# Variants of an antibody Fv against acyl carrier protein

The target is acyl carrier protein from Chloroflexus aurantiacus. Its site is largely helical, with exposed hydrophobic side chains set among acidic ones.

Target sequence: MASPEMEERLRKIIVDQLGVEPEQVVPSASFTKDLNADSLDLVELIMSIEEEFGVEISDEEAEKIQTVADALNYLETHQSNE

Starting Fv: VH: QVQLQQSGPRLVRPSQTLSLTCAISGDSDPSLIPIWSWIRQSPSRGLEWLGRTFYVRRWYNDYAVSVKSRITVNPDTSRNQFTLQLNSVTPEDTALYYCARSLKRRGGRNLGDFDYWGQGTLVTVSS VL: QSALTQPASVSGSPGQSITISCTGTSSDVRNLHNVNWYQQHPDKAPKVLLYEFSKRASGVSSRFSGSKSGNTASLTISGLQAEDQADYHCSSLAGDDITVFGGGTKLTVL

A model of the two together, with the target as the first chain:
Amino acid sequence: MASPEMEERLRKIIVDQLGVEPEQVVPSASFTKDLNADSLDLVELIMSIEEEFGVEISDEEAEKIQTVADALNYLETHQSNE
Amino acid sequence: QVQLQQSGPRLVRPSQTLSLTCAISGDSDPSLIPIWSWIRQSPSRGLEWLGRTFYVRRWYNDYAVSVKSRITVNPDTSRNQFTLQLNSVTPEDTALYYCARSLKRRGGRNLGDFDYWGQGTLVTVSS
Amino acid sequence: QSALTQPASVSGSPGQSITISCTGTSSDVRNLHNVNWYQQHPDKAPKVLLYEFSKRASGVSSRFSGSKSGNTASLTISGLQAEDQADYHCSSLAGDDITVFGGGTKLTVL
Repeated sequence: MASPEMEERLRKIIVDQLGVEPEQVVPSASFTKDLNADSLDLVELIMSIEEEFGVEISDEEAEKIQTVADALNYLETHQSNE
Repeated sequence: QVQLQQSGPRLVRPSQTLSLTCAISGDSDPSLIPIWSWIRQSPSRGLEWLGRTFYVRRWYNDYAVSVKSRITVNPDTSRNQFTLQLNSVTPEDTALYYCARSLKRRGGRNLGDFDYWGQGTLVTVSS
Repeated sequence: QSALTQPASVSGSPGQSITISCTGTSSDVRNLHNVNWYQQHPDKAPKVLLYEFSKRASGVSSRFSGSKSGNTASLTISGLQAEDQADYHCSSLAGDDITVFGGGTKLTVL
């Protein structure tokens, strides 16, 4: 569904921002539970995603982004319409 | 250097609201995101983080589960301070209250270390 | 119980090394994250000693060192001195609470 290019770009942001290994960034990984992000890390992560992919993510939408898969699904839906 | 100066009442009646203020002075590095927390200390529970506020595009709040229904932490940018309000207090809320700062580098992981602390305010909750 | 367990007290003689442990004790603590260590003298606010398990805060003596093994972080004080007599606290991230502190350890220098 999400392109390999989109997934790799997202993985790089997550690795850089959270200081995790690329192998930890799997679709089922929870940002807070599996990747050890606190809420502030997640706020800044969302901002980095907005900048990289040219999207705007509302606070309501951001609250629904809990896993890597959630982020990919959001991007697939919003970049394909743009 | 940053300094945190606390003020507020030291005696509060049960069922009332405990209100404390933390005044911030000094300069901080604008490349860092300051995180403003309240922490309390008692003999029975030790150090207990209560909540925080921080600014990234807007103000955010996080609160400890144990107090989440009763706590509010508010920034006051016009006075360069932040406040604690803890509603419906009981004698179990008697503690030494601290405000504290931690820092996050923009675009990096939050370290969660509290590098500056207020002087502490011993608040007694009794009738 | 606290999600982080520390011994209630430890003691040592001047010149010795001592170690204070901080262990995640519940299934709700996934892994220790960003363990920080604080020193607190009587009637004073805590002062950060170590952050990120082992990095020393500015001005902290190299006598203070930290490590992590599995679900336990450790603070080691070498060359113990009288002024090291204080309470020591660890902290980490935990589940629904953003920061959790250990119960604290009273260090007595004999």

All structures and outcomes here are computed, not measured, and real binding may differ. Numbering is sequential along each chain and follows no antibody scheme.

## CDR-H2 and the neighbouring heavy-chain loops

The starting Fv is the initial working design, the best so far, on which each trial is built and judged. Trial 1 puts tryptophan in place of heavy-chain Arg57, which rests against target Met47 and forms a salt bridge with Glu50. The interface is predicted to weaken. The new contacts are uncertain, but a neutral indole cannot replace the charge pair, a plausible cause.

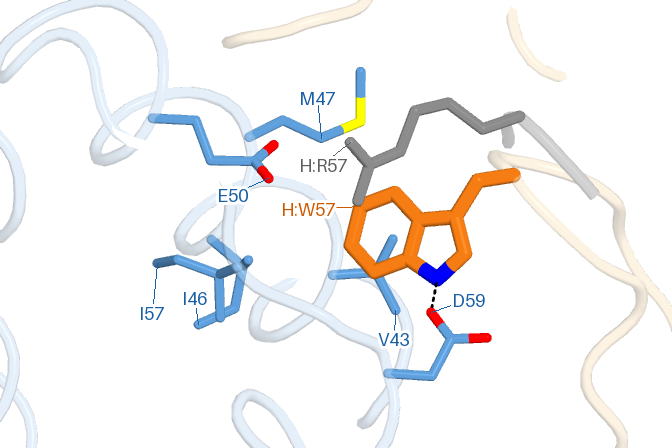
Tryptophan in place of heavy-chain Arg57 near target Met47 and Glu50, with the old side chain gray, the new one orange and target residues blue. The close-ups each come from a single predicted structure, whose polar contacts are dashed; a bond that most other predictions lack is treated as absent in the text.

Trial 2 puts tyrosine in place of heavy-chain Arg52, which forms a salt bridge with target Asp38 and a hydrogen bond with Ser39. Predicted binding decreases sharply. No reliable pose emerges; the uncharged ring is probably a poor partner for the aspartate.

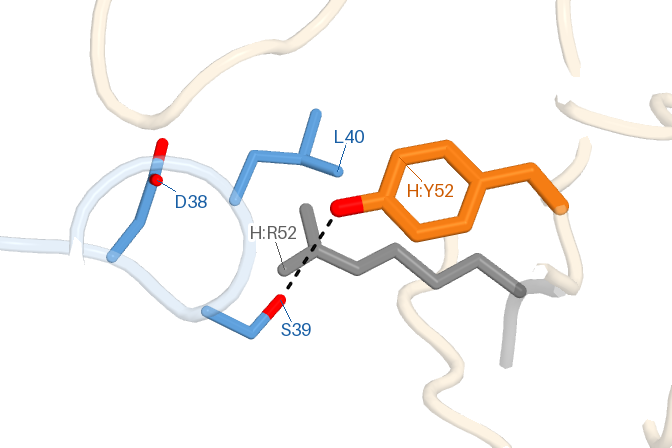
Tyrosine in place of heavy-chain Arg52, near target Asp38 and Ser39.

Trial 3 combines tyrosine in place of heavy-chain Phe54 with asparagine in place of heavy-chain Lys104. Both original residues touch target Leu40, and the lysine also lies against Asp41 and pairs with Glu44. Modelled affinity is compromised. Both replacements still meet Leu40, but the Glu44 salt bridge becomes a hydrogen bond. The lost charge may be responsible, although the added hydroxyl could also contribute.

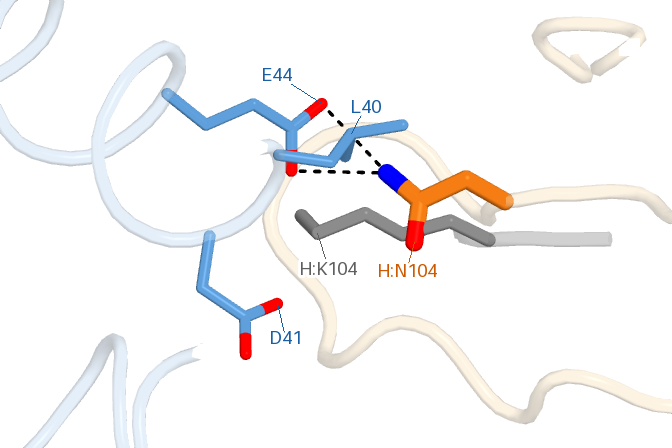
Asparagine in place of heavy-chain Lys104, near target Leu40, Asp41 and Glu44.

Trial 4 puts lysine in place of heavy-chain Phe54, which covers target Leu40, and isoleucine in place of heavy-chain Arg57, the partner of target Met47 and Glu50. The binder is expected to attach far less firmly. Neither side chain can be placed with confidence. A charge beside leucine and a missing salt bridge could both be costly.

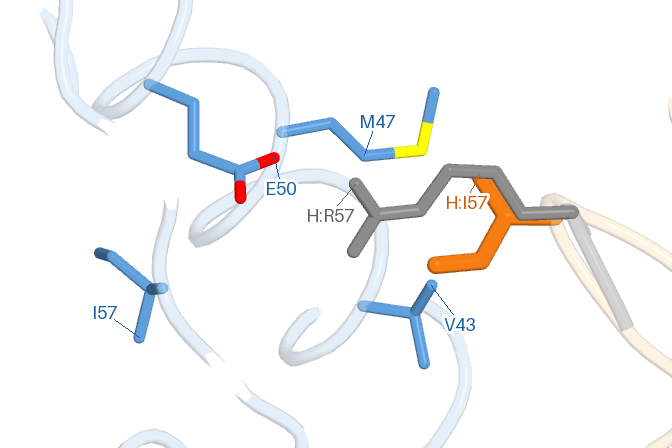
Isoleucine in place of heavy-chain Arg57, near target Met47 and Glu50.

Trial 5 tests asparagine in place of heavy-chain Arg52, which bonds to target Asp38 and Ser39. The computed interface becomes much weaker. Its geometry is unresolved, but a short, neutral amide apparently cannot stand in for a long, charged side chain.

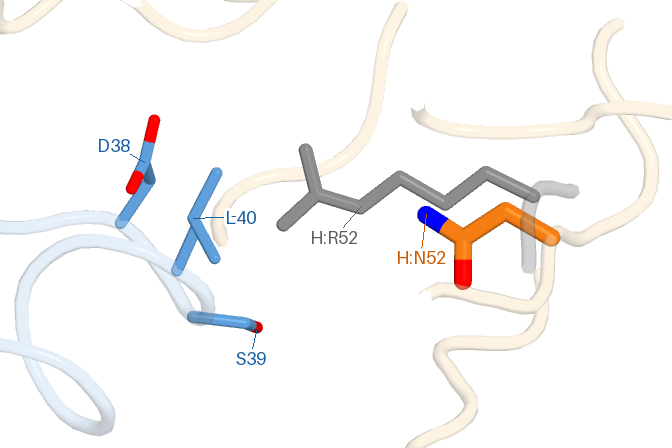
Asparagine in place of heavy-chain Arg52, near target Asp38 and Ser39.

Trial 6 edits CDR-H3, with valine in place of heavy-chain Lys104 and histidine in place of heavy-chain Gly107. Both original residues engage target Glu44, the lysine through its charge and the glycine through its backbone. Predicted binding decreases. The new contacts are uncertain; valine removes a charge, and histidine may restrict a backbone shape that glycine permits.

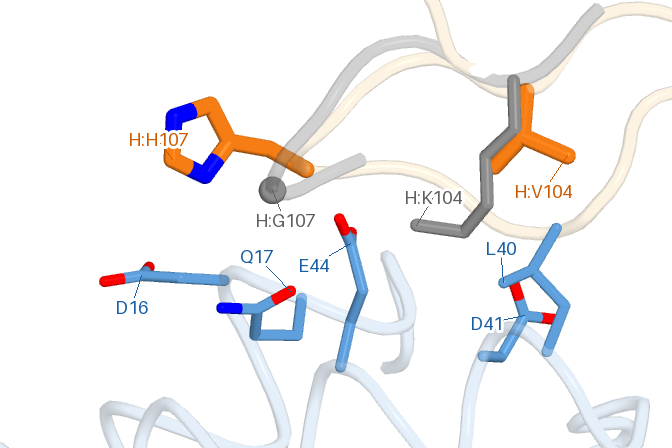
Valine and histidine in place of heavy-chain Lys104 and Gly107, overlaid on the earlier design's pose near target Asp41 and Glu44.

Trial 7 puts leucine in place of both heavy-chain Arg57, which contacts target Met47 and Glu50, and heavy-chain Tyr60, which lies against target Val43. Expected affinity is severely compromised. Without a dependable pose, the loss of both a charge pair and aromatic packing is only a likely explanation.

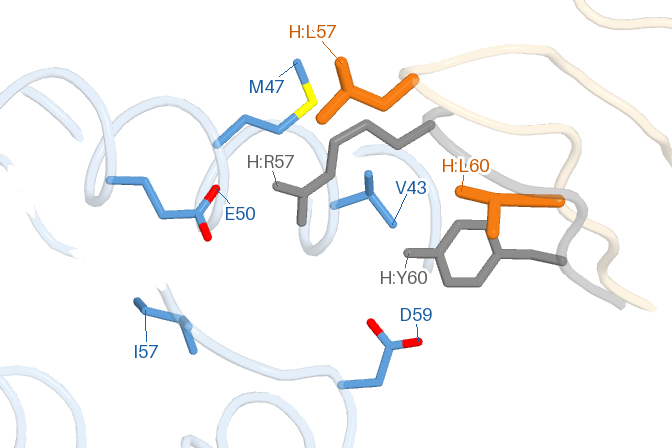
Leucine in place of heavy-chain Arg57 and Tyr60, near target Val43, Met47 and Glu50.

Trial 8 edits CDR-H1, with valine in place of heavy-chain Ile33, which grazes target Glu44, and leucine in place of heavy-chain Ile35, which rests on target Leu40. The binder is predicted to attach less firmly. The pose is uncertain, so contacts do not explain the cost of this conservative pair.

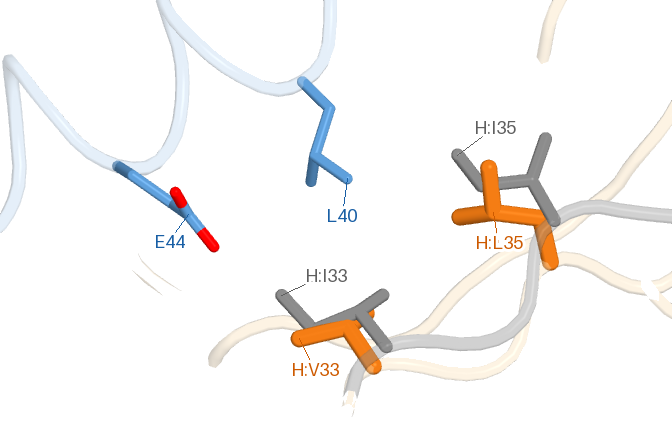
Valine and leucine in place of heavy-chain Ile33 and Ile35, near target Leu40 and Glu44.

## Around target Asp38 and Leu40

Trial 9 puts lysine in place of heavy-chain Arg52, the partner of target Asp38 and Ser39. The modelled interface weakens. Lysine makes no salt bridge and only brushes Ser39. Light-chain Asp97 gains a hydrogen bond to the target Ser39 backbone but also presses against the like-charged Asp38. Positive charge alone seems insufficient without the reach and geometry of arginine's guanidinium group.

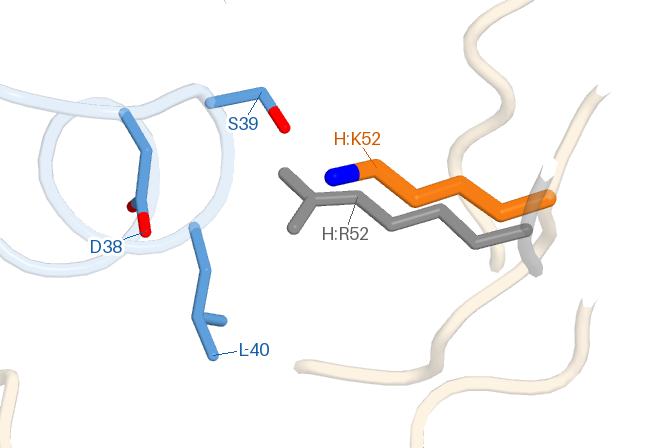
Lysine in place of heavy-chain Arg52, near target Asp38 and Ser39.

Trial 10 combines threonine in place of heavy-chain Asn110 with leucine in place of light-chain His33. The asparagine hydrogen-bonds to target Asp38 and, through its backbone, to Asp41; the histidine touches and hydrogen-bonds to target Asn36. Predicted binding increases, and both edits enter the working design. Threonine gives up the Asp38 bond, keeps the backbone bond and adds another to Asp41, while leucine has no consistent target contact. Better engagement of Asp41 may explain the gain, but neither edit is tested alone.

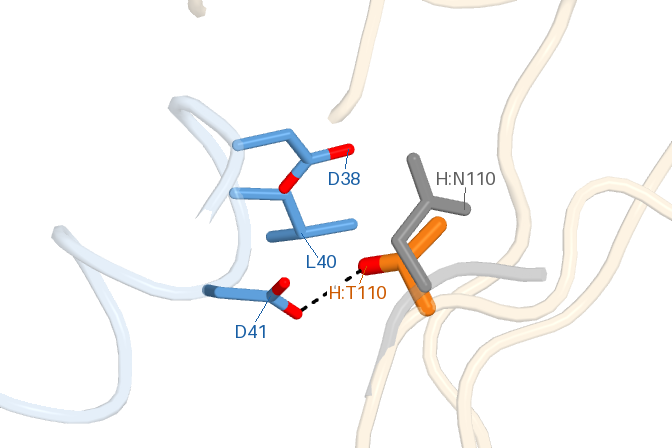
Threonine in place of heavy-chain Asn110, near target Asp38 and Asp41.

Trial 11 puts valine in place of heavy-chain Ile35, which sits against target Leu40. Computed affinity improves, and the edit is carried forward. Valine only skims Leu40, so added contact is not the reason. A smaller side chain may let the surrounding loops settle better.

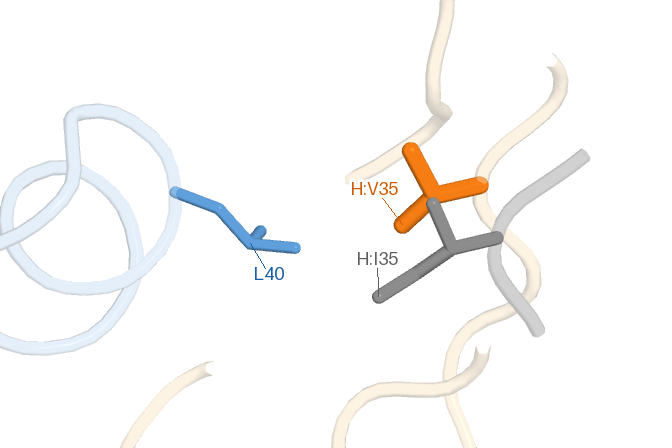
Valine in place of heavy-chain Ile35, near target Leu40.

Trial 12 repeats asparagine in place of heavy-chain Arg52, which still bonds to target Asp38 and Ser39 in the updated working design. The binder is expected to hold far less firmly. Again no reliable pose results, suggesting that the intervening edits do not relieve the dependence on arginine.

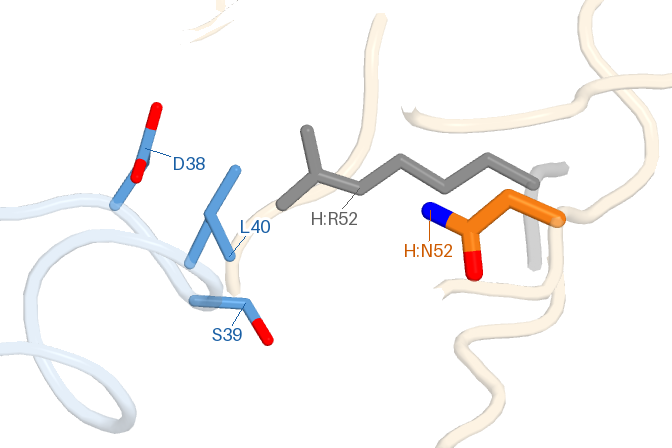
Asparagine in place of heavy-chain Arg52, near target Asp38, Ser39 and Leu40.

Trial 13 combines leucine in place of heavy-chain Arg57 with asparagine in place of heavy-chain Arg109. The former arginine contacts target Met47 and Glu50; the latter hydrogen-bonds to the backbone of target Leu18, Leu35 and Asn36. The predicted interface becomes much weaker. The new contacts are unresolved, and lost polar interactions at either position could contribute.

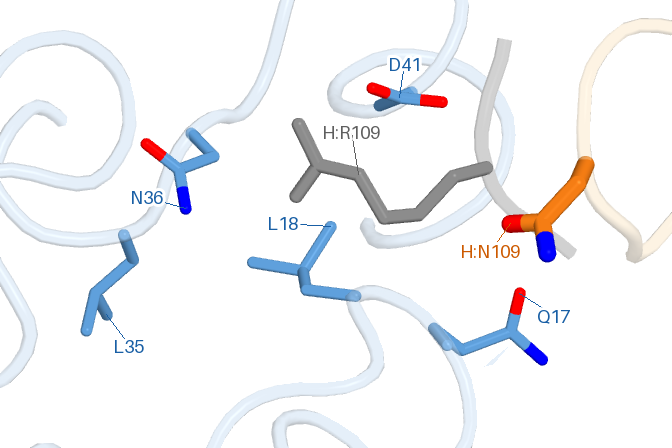
Asparagine in place of heavy-chain Arg109, near target Leu18, Leu35 and Asn36.

Trial 14 puts threonine in place of heavy-chain Val35, which lightly touches target Leu40. Predicted binding is essentially unchanged, and valine stays. Threonine touches Leu40 just as lightly, while heavy-chain Phe54 gains contact with target Val43 and heavy-chain Lys104 loses its packing against target Glu44. Since threonine and valine are similar in shape, size may matter more here than polarity.

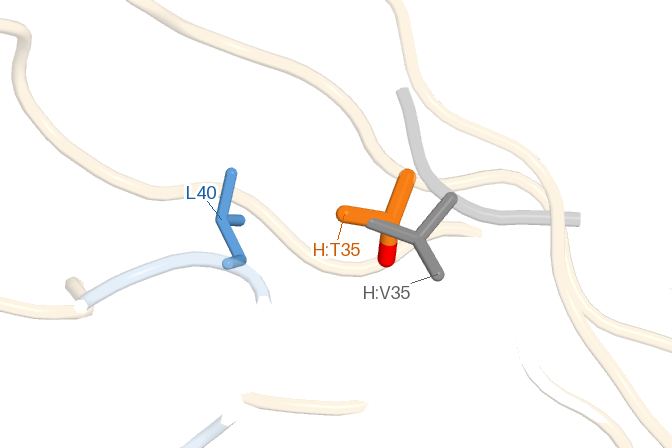
Threonine in place of heavy-chain Val35, near target Leu40.

## The rim of the interface

Trial 15 puts tyrosine in place of heavy-chain Leu32, which has no consistent contact with the target. Modelled affinity improves, and the edit joins the working design. Tyrosine makes no lasting contact either, and heavy-chain Lys104 loses its packing against target Glu44. These contacts do not explain the gain, though an indirect effect on CDR-H1 shape is possible.

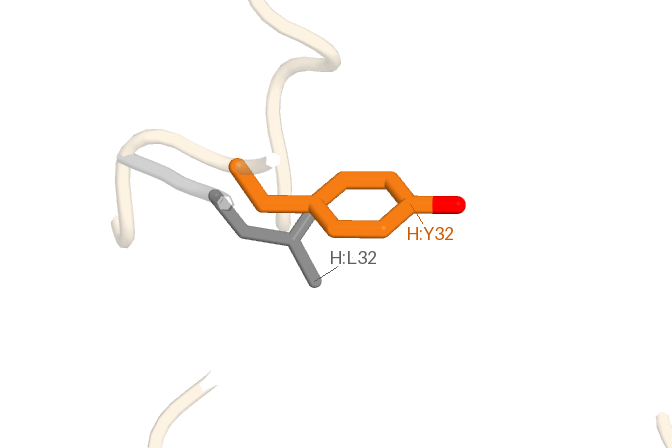
Tyrosine in place of heavy-chain Leu32, with no target residue close enough to draw.

Trial 16 puts lysine in place of light-chain Leu93, a CDR-L3 residue that grazes target Asp38. The binder is predicted to attach less firmly. Lysine brushes target Asn36, Ala37 and Asp38 without forming a salt bridge, while heavy-chain Lys104 regains its packing against target Glu44. The new charge may be partly shielded from water with no partner to compensate.

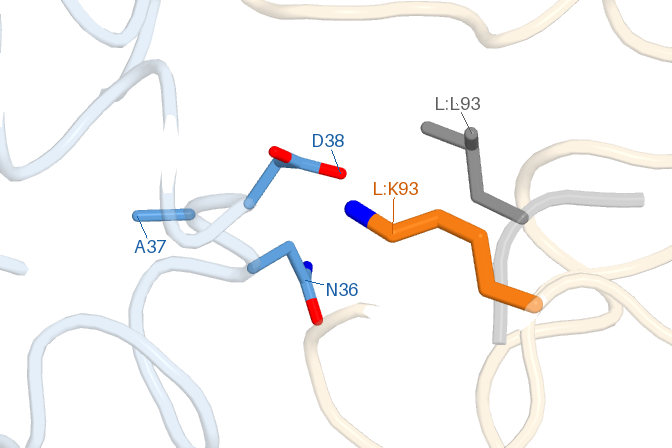
Lysine in place of light-chain Leu93, near target Asn36, Ala37 and Asp38.

Trial 17 puts tyrosine in place of heavy-chain Gly108, which has glancing contact with target Gln17, Asp41 and Glu44. The computed interface is about as strong as before, and glycine stays. Tyrosine makes the same faint contacts, suggesting that the ring is accommodated but adds little.

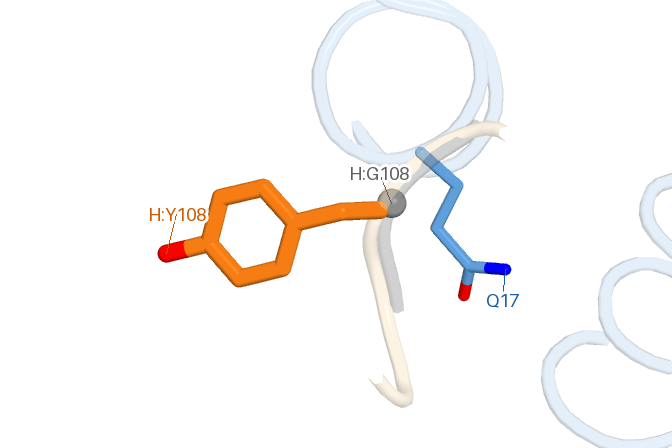
Tyrosine in place of heavy-chain Gly108, near target Gln17.

## The interface as a whole

The best design of the series is the working design from trial 15, predicted to bind far better than the start. It carries tyrosine in place of heavy-chain Leu32, valine in place of heavy-chain Ile35, threonine in place of heavy-chain Asn110 and leucine in place of light-chain His33.

Final Fv: VH: QVQLQQSGPRLVRPSQTLSLTCAISGDSDPSYIPVWSWIRQSPSRGLEWLGRTFYVRRWYNDYAVSVKSRITVNPDTSRNQFTLQLNSVTPEDTALYYCARSLKRRGGRTLGDFDYWGQGTLVTVSS VL: QSALTQPASVSGSPGQSITISCTGTSSDVRNLLNVNWYQQHPDKAPKVLLYEFSKRASGVSSRFSGSKSGNTASLTISGLQAEDQADYHCSSLAGDDITVFGGGTKLTVL

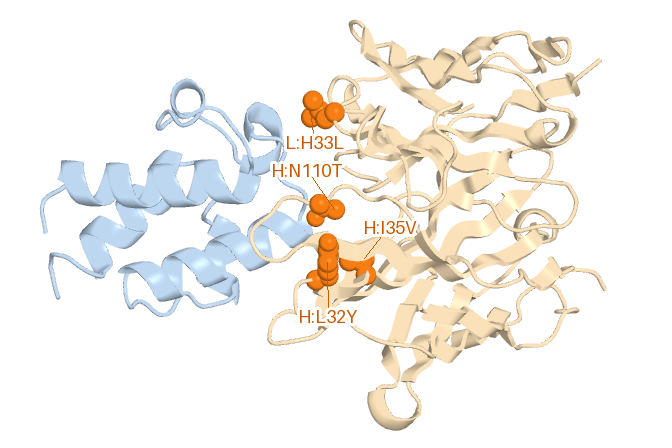
The final complex, with the target pale blue, the binder pale orange and side chains that differ from the start as orange spheres.

This interface is modelled with confidence. In it, light-chain Leu33 rests on target Asn36, heavy-chain Thr110 touches target Asp38 while bonding to Asp41, and heavy-chain Lys104 forms salt bridges with target Asp41 and Glu44.

The predictions favor hydrophobic contact surrounded by well-placed positive charges. Heavy-chain Phe54, Val56 and Tyr60 cover target Leu40, Val43 and Met47. Arginine is preferred at heavy-chain position 52, facing target Asp38, where even lysine falls short. Heavy-chain Arg57 and Lys104 also appear worth keeping, although most of that evidence comes from paired edits. Heavy-chain Arg58 pairs with target Asp59 and heavy-chain Asp62 bonds to target Ser39, but neither is varied.

The predictions also favor a small branched residue at heavy-chain position 35, tyrosine at heavy-chain position 32, and heavy-chain Thr110 together with light-chain Leu33. They weigh against trading salt bridges for neutral side chains, and against adding a charge that finds no partner, even beside this acidic surface.